Side-chain substitutions in a nanobody designed against a bacterial flavin reductase

The target is a bacterial protein of the flavin reductase family, possibly a single domain of it. Its site combines loops, strands and a stretch of helix, and the binder is a 126-residue nanobody (VHH).

Target sequence: MTKISHPPYVHSFPAPAVLIGCGTLEHPNLITCSWFGTVCSEPPLVSVSVRKSRFSHHLIAEHREFTVNLPRIRDMEAVKYCGATSGRVVNKFDDLKLTPVVCPPLEHAPMIAEFFHVLGCRVRHIIELGSHDMFVAEVVSVQCSEEDRRSAKPDPHCEEQIVYLDGKYWSLKPMIDHS

Starting nanobody: EVQLVESGGGLVQPGGSLRLSCAASGRTDEINTMAWYRQAPGKGRELVAGIIDSGIAYYADSVKGRFTISRDNAKNTLYLQMNSLRPEDTAVYYCAAIANYLGPLEEIEESDVSYWGQGTLVTVSS

Predicted complex (target, then binder):
């Protein structure tokens, strides 16, 4: 196939949609992020890229902590709301009737009590890129339901994750065959 | 590609009402966010209201309580109901469509906008 050049652009890739908990228990915030991923296994590191103009960028940079609250399909309303509103002008926990709680051993960032699976993260590096900074953080805590704790794997419902792709939210469907 | 056509602008007295419409055509299934901007003479373009496909909406402080944004997904049409109009609402109003934006609606930058309409003039004169 003969190809032609296109100007560079930000291509949309299938990515997890996660709720990032930030701030403090007294002044909590949530933001839906899709530029999130695992970047190292030992130590267990994740990254999240956040536009520098976002209210939550300041909170994460200041406290150097955040939680990753893993939504399931039933949490879609919360995912959409936190992706479209700013904690600068509303309290998203109150609006969604969600409960901010301590995520041990973190000192500041709250987790969502109603979510079944949460990662507590401490920021190791802040990489300045341009419009976004990338927060690279160590997973120092995994908080899960008693039911999930009994499973042989940390998140037995990982197929219920929400994917963000091309401006839309998607569910997962298994593929049958890989080489 | 998406084409946006605004209508409903005109001259109105202070305290009056207008309803702006924006008809979207083409590949409208790619649009997750729509917004109204306005540009008054000698000023920059400013966000007035935004809405995502689920109906979550944002309003600038200057129009909150007076304007209502809505979207009819079946007709691919965006509306702005403007009540209690003031002379400072005089501007060219632009429809904007955004294909791929995840973030607070009040933080949408013009560089995020994928498609613009041609604008419709609203004049509020005493």
């Amino acid at each position: 196939m003969t190809k032609i050049s296109h100007p560079p652009y930000v291509h949309s890739f299938p990515a997890p949609a996660v709720l990032i908990g930030c701030g403090t228990l007294e002044h909590p915030n949530l933001i839906t992020c899709s530029w999130f991923g695992t970047v190292c296994s030992e130590p267990p590191l994740v990254s999240v890229s956040v536009r520098k103009s976002r209210f939550s960028h300041h909170l994460i940079a200041e406290h150097r902590e955040f939680t990753v609250n893993l939504p399931r399909i039933r949490d879609m309303e919360a995912v959409k709301y936190c992706g479209a509103t700013s904690g600068r002008v509303v309290n998203k926990f109150d609006d969604l009737k969600l409960t901010p709680v301590v995520c041990p051993p973190l000192e500041h960032a709250p987790m969502i009590a109603e979510f079944f699976h949460v990662l507590g993260c401490r920021v190791r590096h802040i990489i300045e890129l341009g419009s976004h900074d990338m927060f690279v953080a160590e997973v120092v805590s995994v908080q899960c339901s008693e039911e999930d704790r009994r499973s042989a794997k940390p998140d037995p419902h990982c197929e219920e994750q929400i994917v963000y792709l091309d401006g839309k939210y998607w569910s997962l469907k298994p593929m049958i065959d890989h080489s | 590609e998406v084409q946006l056509v605004e209508s409903g602008g005109g001259l109105v007295q202070p305290g009056g009402s207008l309803r702006l419409s924006c008809a979207a055509s083409g590949r409208t299934d790619e649009i997750n966010t729509m917004a109204w901007y306005r540009q008054a003479p000698g000023k920059g373009r400013e966000l007035v209201a935004g809405i995502i496909d689920s109906g979550i909406a944002y309003y600038a402080d200057s129009v909150k309580g007076r304007f209502t944004i809505s979207r009819d997904n079946a007709k691919n049409t965006l509306y702005l109901q403007m009540n209690s109009l003031r002379p400072e609402d005089t501007a060219v109003y632009y429809c904007a469509a955004i294909a791929n934006y995840l973030g607070p609606l009040e933080e949408i930058e013009e560089s995020d906008v994928s498609y613009w309409g041609q604008g419709t003039l609203v004049t509020v004169s005493s």

Residues are numbered sequentially along each chain, not by an antibody scheme. At the start, the nanobody's CDR3 loop lies against target residues Thr32 to Ser34, Gly83 to Ser86 and Tyr164, and forms salt bridges with Arg51, Arg54 and Arg88. CDR2 meets the target helix around Lys80 and Tyr81, while CDR1 reaches target Gly167 and Lys168.

All structures and outcomes here are computed, so each verdict comes from a prediction and none from an experiment. Each variant is made from, and compared with, the working design, meaning the best so far.

Say we engineered p.Ile56Phe into the binder. Gain, loss, or no real change in binding?

Prediction: Loss. Ile56 in CDR2 rests against target Lys80 and Tyr81. With phenylalanine the complex cannot be modelled reliably, so a poor fit for the larger side chain is only a guess.

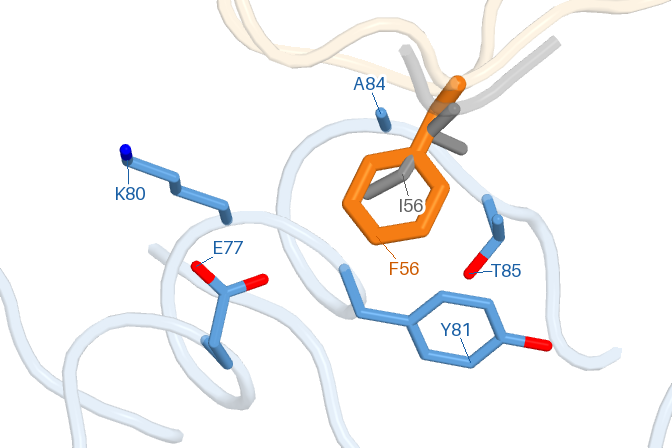
The p.Ile56Phe site with target Lys80, Tyr81 and Ala84, showing the old side chain in gray, the new in orange and target residues in blue. Only one of the repeated predictions is pictured each time, with dashes for its possible hydrogen bonds; the text counts only contacts that most of the models share.

Judge the p.Pro104Thr variant: does binding to the target drop?

Prediction: Yes, it drops sharply. Pro104 in CDR3 nestles against target Arg54, Thr85 and Ser86, whereas the variant has no dependable placement. Proline's ring restricts the backbone and may hold this loop in shape.

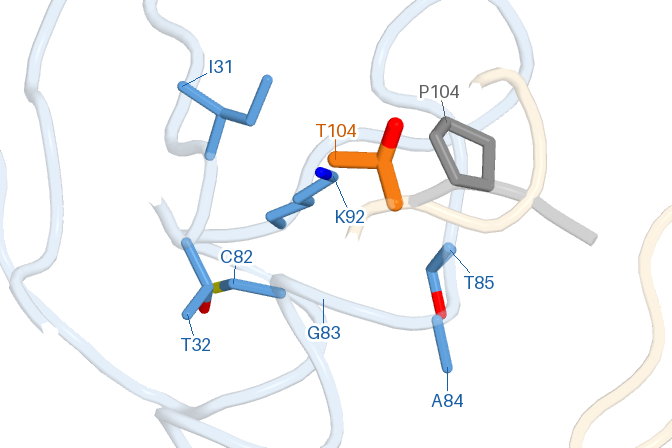
The p.Pro104Thr site with target Gly83, Ala84 and Thr85.

Hypothetically, would p.Asp29Phe with p.Glu30Ser make this binder worse at binding the target or better?

Prediction: Better. In CDR1, Asp29's backbone hydrogen bond to target Lys168 gives way to packing by Phe29, whose ring may suit the lysine's hydrocarbon stem. Ser30 grazes that lysine, where Glu30 had no lasting contact. Binder Asp53 also gains a salt bridge to target Lys80, and binder Ala99 a backbone hydrogen bond to target Gly167, while binder Asn32 loses its bond to target Tyr164. Neither substitution can be credited alone, and both enter the working design.

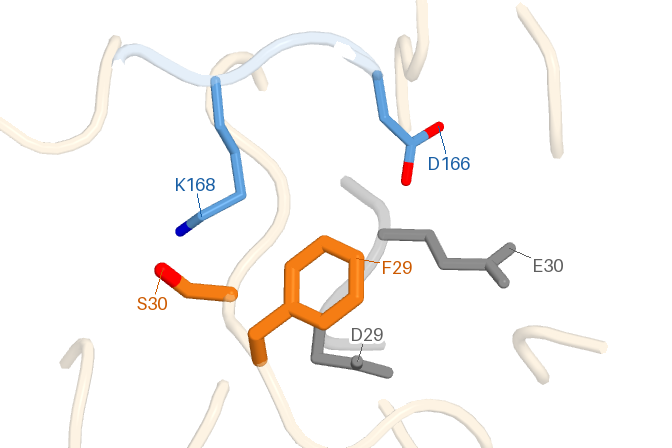
The p.Asp29Phe and p.Glu30Ser sites with target Asp166 and Lys168.

What is the binding consequence of p.Leu102Asp?

Prediction: Greatly reduced binding. Leu102 in CDR3 sits among target Thr32, Cys33, Gly83 and Tyr164, and its backbone bonds to Arg54. The variant cannot be placed with confidence, plausibly because burying a charge in this uncharged niche is costly.

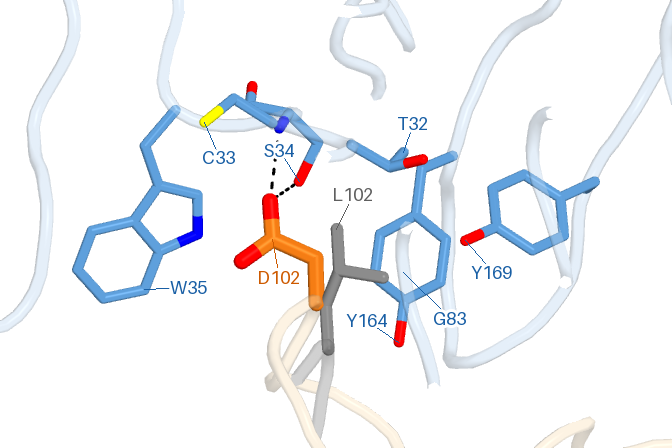
The p.Leu102Asp site with target Thr32, Cys33, Gly83 and Tyr164.

Say we introduced p.Ala99Glu and p.Glu106Asp into CDR3. Gain, loss, or no real change in binding?

Prediction: No real change. Position 99 loses its backbone bond to target Gly167. Glu106 brushed target Ala84, Ser86 and Val89, and Asp106 touches Ser86 and Arg88 just as lightly. New packing of binder Ile56 against target Lys80, and of binder Asn100 against target His11, may compensate. Neither substitution is kept.

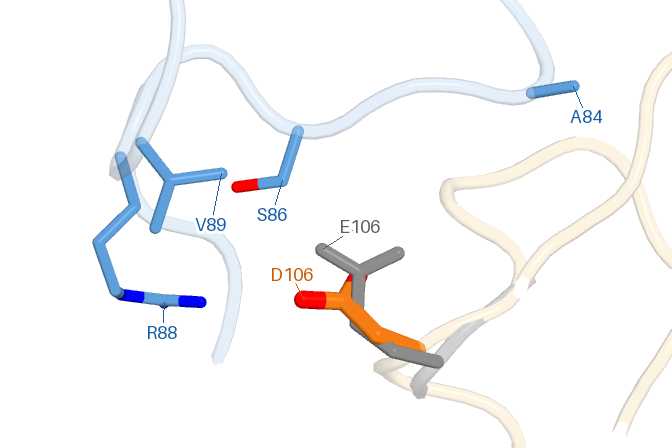
The p.Glu106Asp site with target Ala84, Ser86, Arg88 and Val89.

Judge p.Asp53Glu together with p.Pro104Ile: does binding drop?

Prediction: Yes, it drops steeply. Binder Asp53 paired with target Lys80, and binder Pro104 lay against target Arg54, Thr85 and Ser86. No trustworthy structure emerges to divide the blame, though the earlier threonine result makes the lost proline a suspect.

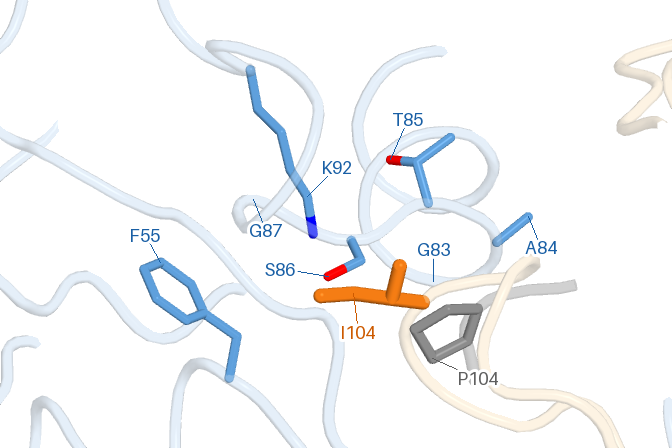
The p.Pro104Ile substitution laid onto the working design's pose, with target Thr85, Ser86 and Gly87.

Would p.Asp53Gln make this nanobody worse at binding or better?

Prediction: Much worse. Neutral glutamine cannot reproduce the salt bridge between Asp53 in CDR2 and target Lys80. That is a likely cause, although the variant's own contacts are too uncertain to read.

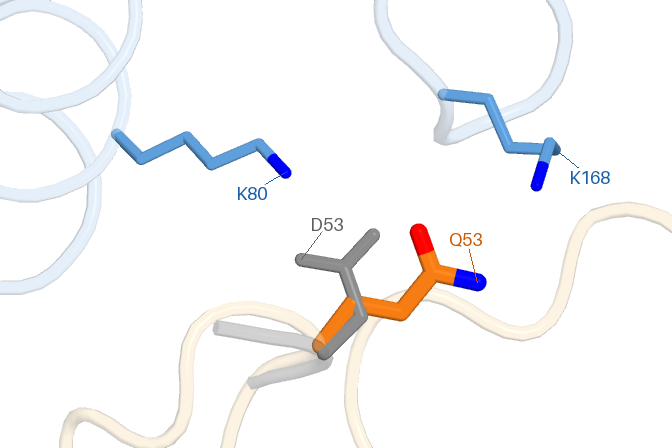
The p.Asp53Gln substitution laid onto the working design's pose, with target Lys80 and Lys168.

How would you summarise the effect of p.Asn100Glu with p.Leu105Tyr?

Prediction: Greatly reduced binding. In CDR3, Asn100 skimmed target Ser12, Asp166 and Gly167, and Leu105 shared a backbone hydrogen bond with target Ala84. The variant finds no convincing position. Glutamate might repel target Asp166, or tyrosine might crowd the loop, but the two effects cannot be separated.

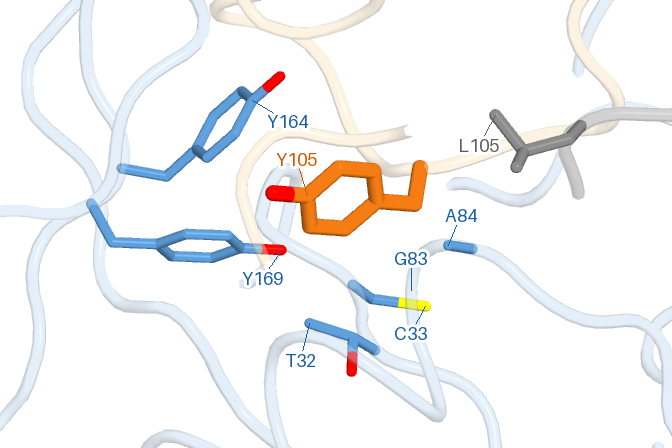
The p.Leu105Tyr substitution laid onto the working design's pose, with target Gly83, Ala84 and Tyr164.

Say we engineered p.Ile56Leu into CDR2. Gain, loss, or no real change in binding?

Prediction: Gain. Leucine leans on target Tyr81 as isoleucine did, and binder Asp53 now packs against target Lys80 besides pairing with its charge. Moving the side chain's branch outward may let the loop settle against the helix. Leu56 joins the working design.

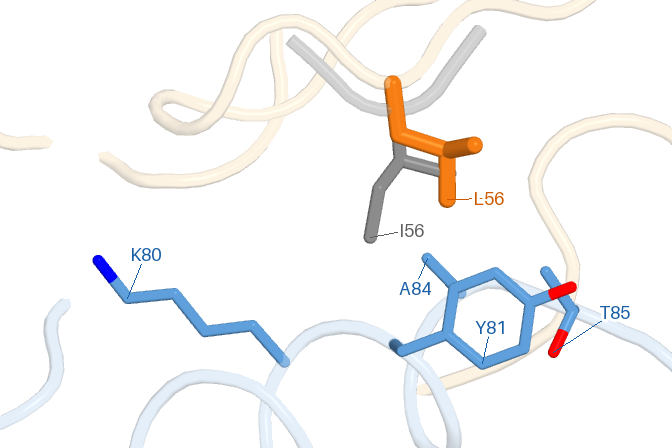
The p.Ile56Leu site with target Lys80, Tyr81, Ala84 and Thr85.

Judge p.Asn32Thr combined with p.Ile98Ser: does binding drop?

Prediction: Yes, it drops a long way. Asn32 in CDR1 bonded backbone to backbone with target Gly167 and lay against Tyr169. Thr32 still bonds to target Gly167 but leans on Lys168 instead. In CDR3, Ser98 loses Ile98's faint contact with that glycine. Binder Phe29 gains contacts with target Lys168 and Trp170, yet binder Ile52 and Asp53 let go of target Lys80, salt bridge included. That loss may explain the fall, whichever substitution causes it.

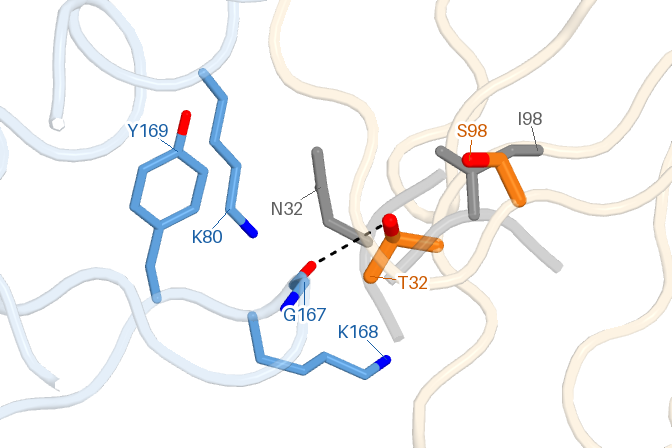
The p.Asn32Thr and p.Ile98Ser sites with target Lys80, Gly167, Lys168 and Tyr169.

Hypothetically, would p.Leu56His make binding worse or better?

Prediction: Neither better nor worse. Histidine trades leucine's contact with target Tyr81 for one with Thr85, apparently an even exchange. A ring can therefore fit here, and phenylalanine's earlier loss may reflect its greater size or the different design around it. Leu56 stays.

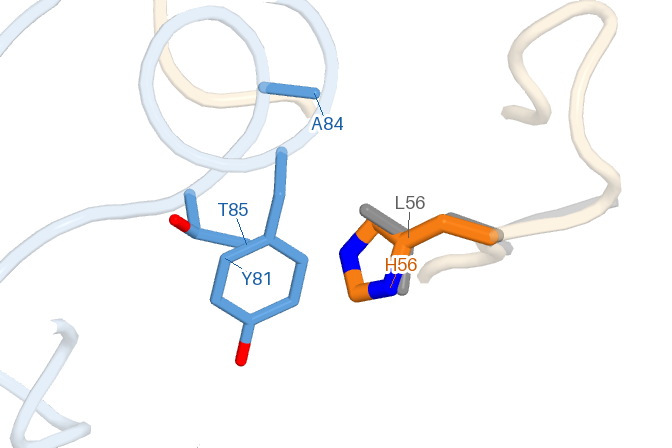
The p.Leu56His site with target Tyr81, Ala84 and Thr85.

What does p.Glu106His mean for binding?

Prediction: Reduced binding. Glu106 in CDR3 only grazes target Ala84, Ser86 and Val89, and histidine still grazes the last two, so the contacts explain little. Since aspartate was tolerated in a paired variant, negative charge near target Arg88 may help.

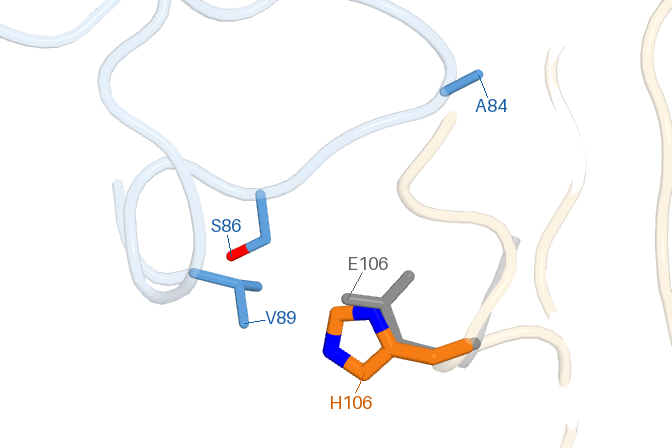
The p.Glu106His site with target Ala84, Ser86 and Val89.

Say we put p.Leu102Asp into the working design now that it carries Leu56. Gain, loss, or no real change in binding?

Prediction: A large loss. Binder Leu102 was still surrounded by target Thr32, Cys33, Gly83 and Tyr164, and aspartate again leaves the complex unresolved. The niche seems to reject a short, charged side chain in either background.

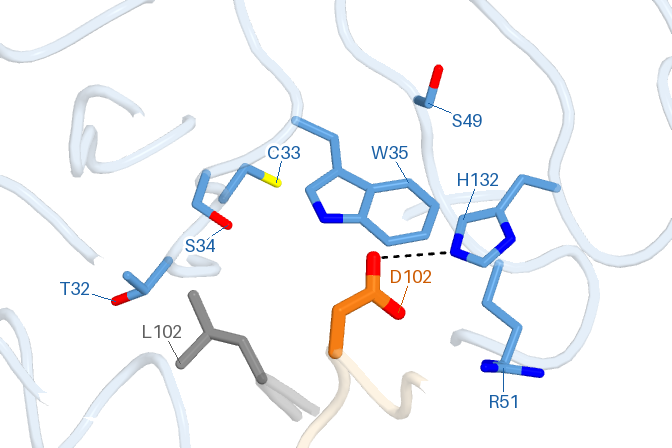
The p.Leu102Asp site with target Thr32, Cys33, Ser34 and Arg51.

Judge p.Leu102Phe with p.Pro104Val: does binding drop?

Prediction: Yes, it drops heavily. Phe102 keeps target Thr32, Cys33 and Tyr164, loses Gly83 and adds Ser34 and Tyr169. Val104 retains proline's partners and takes over binder Gly103's backbone bond to target Gly83. Binder Leu56 and Asn100 gain contacts, but binder Ala99 loses its bond to target Gly167, and binder Tyr101 its packing against target Arg54. The pair may distort CDR3 in a way that new contacts cannot repay.

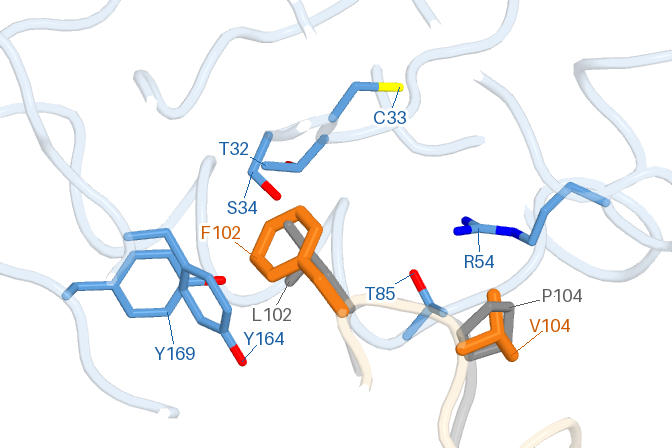
The p.Leu102Phe and p.Pro104Val sites with target Thr32, Arg54, Thr85 and Tyr164.

Would p.Ile98Leu make this nanobody worse at binding or better?

Prediction: Better. Both side chains make only glancing contact with target Gly167, and binder Tyr101 stops packing against target Arg51. The contacts do not explain the gain, which might come from a subtle change in CDR3's shape. Leu98 is kept.

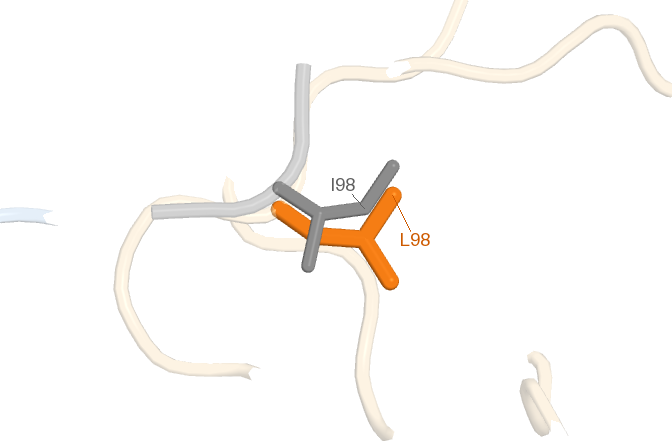
The p.Ile98Leu site, with no target residue close enough to be drawn.

The best design overall carries p.Asp29Phe, p.Glu30Ser, p.Ile56Leu and p.Ile98Leu. It is predicted to bind far better than the start, with moderate confidence in the modelled interface.

Final nanobody: EVQLVESGGGLVQPGGSLRLSCAASGRTFSINTMAWYRQAPGKGRELVAGIIDSGLAYYADSVKGRFTISRDNAKNTLYLQMNSLRPEDTAVYYCAALANYLGPLEEIEESDVSYWGQGTLVTVSS

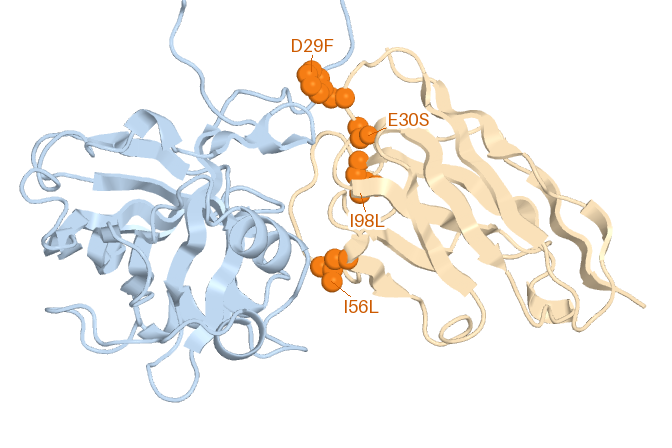
The whole final complex, with the target pale blue, the binder pale orange and side chains that differ from the start as orange spheres.

What does this target want from a binder? The predictions favor a CDR3 with hydrophobic leucine at 102 and rigid proline at 104, and with backbone hydrogen bonds from Ala99, Gly103 and Leu105 to target Gly167, Gly83 and Ala84 respectively. Binder Tyr101, Glu107 and Asp112 engage the target's arginines, and binder Arg27 pairs with target Asp166, though no variant tests these positions.

Around that core, the predictions favor binder Asp53 opposite target Lys80, leucine or histidine at binder position 56, leucine at 98 and an acidic residue at 106. In CDR1 they favor Phe29 with Ser30 beside target Lys168, with binder Asn32 retained. They count against aspartate at 102, glutamine at 53, phenylalanine at 56, histidine at 106 and every variant that replaces Pro104, as well as the pairs Thr32 with Ser98 and Glu100 with Tyr105.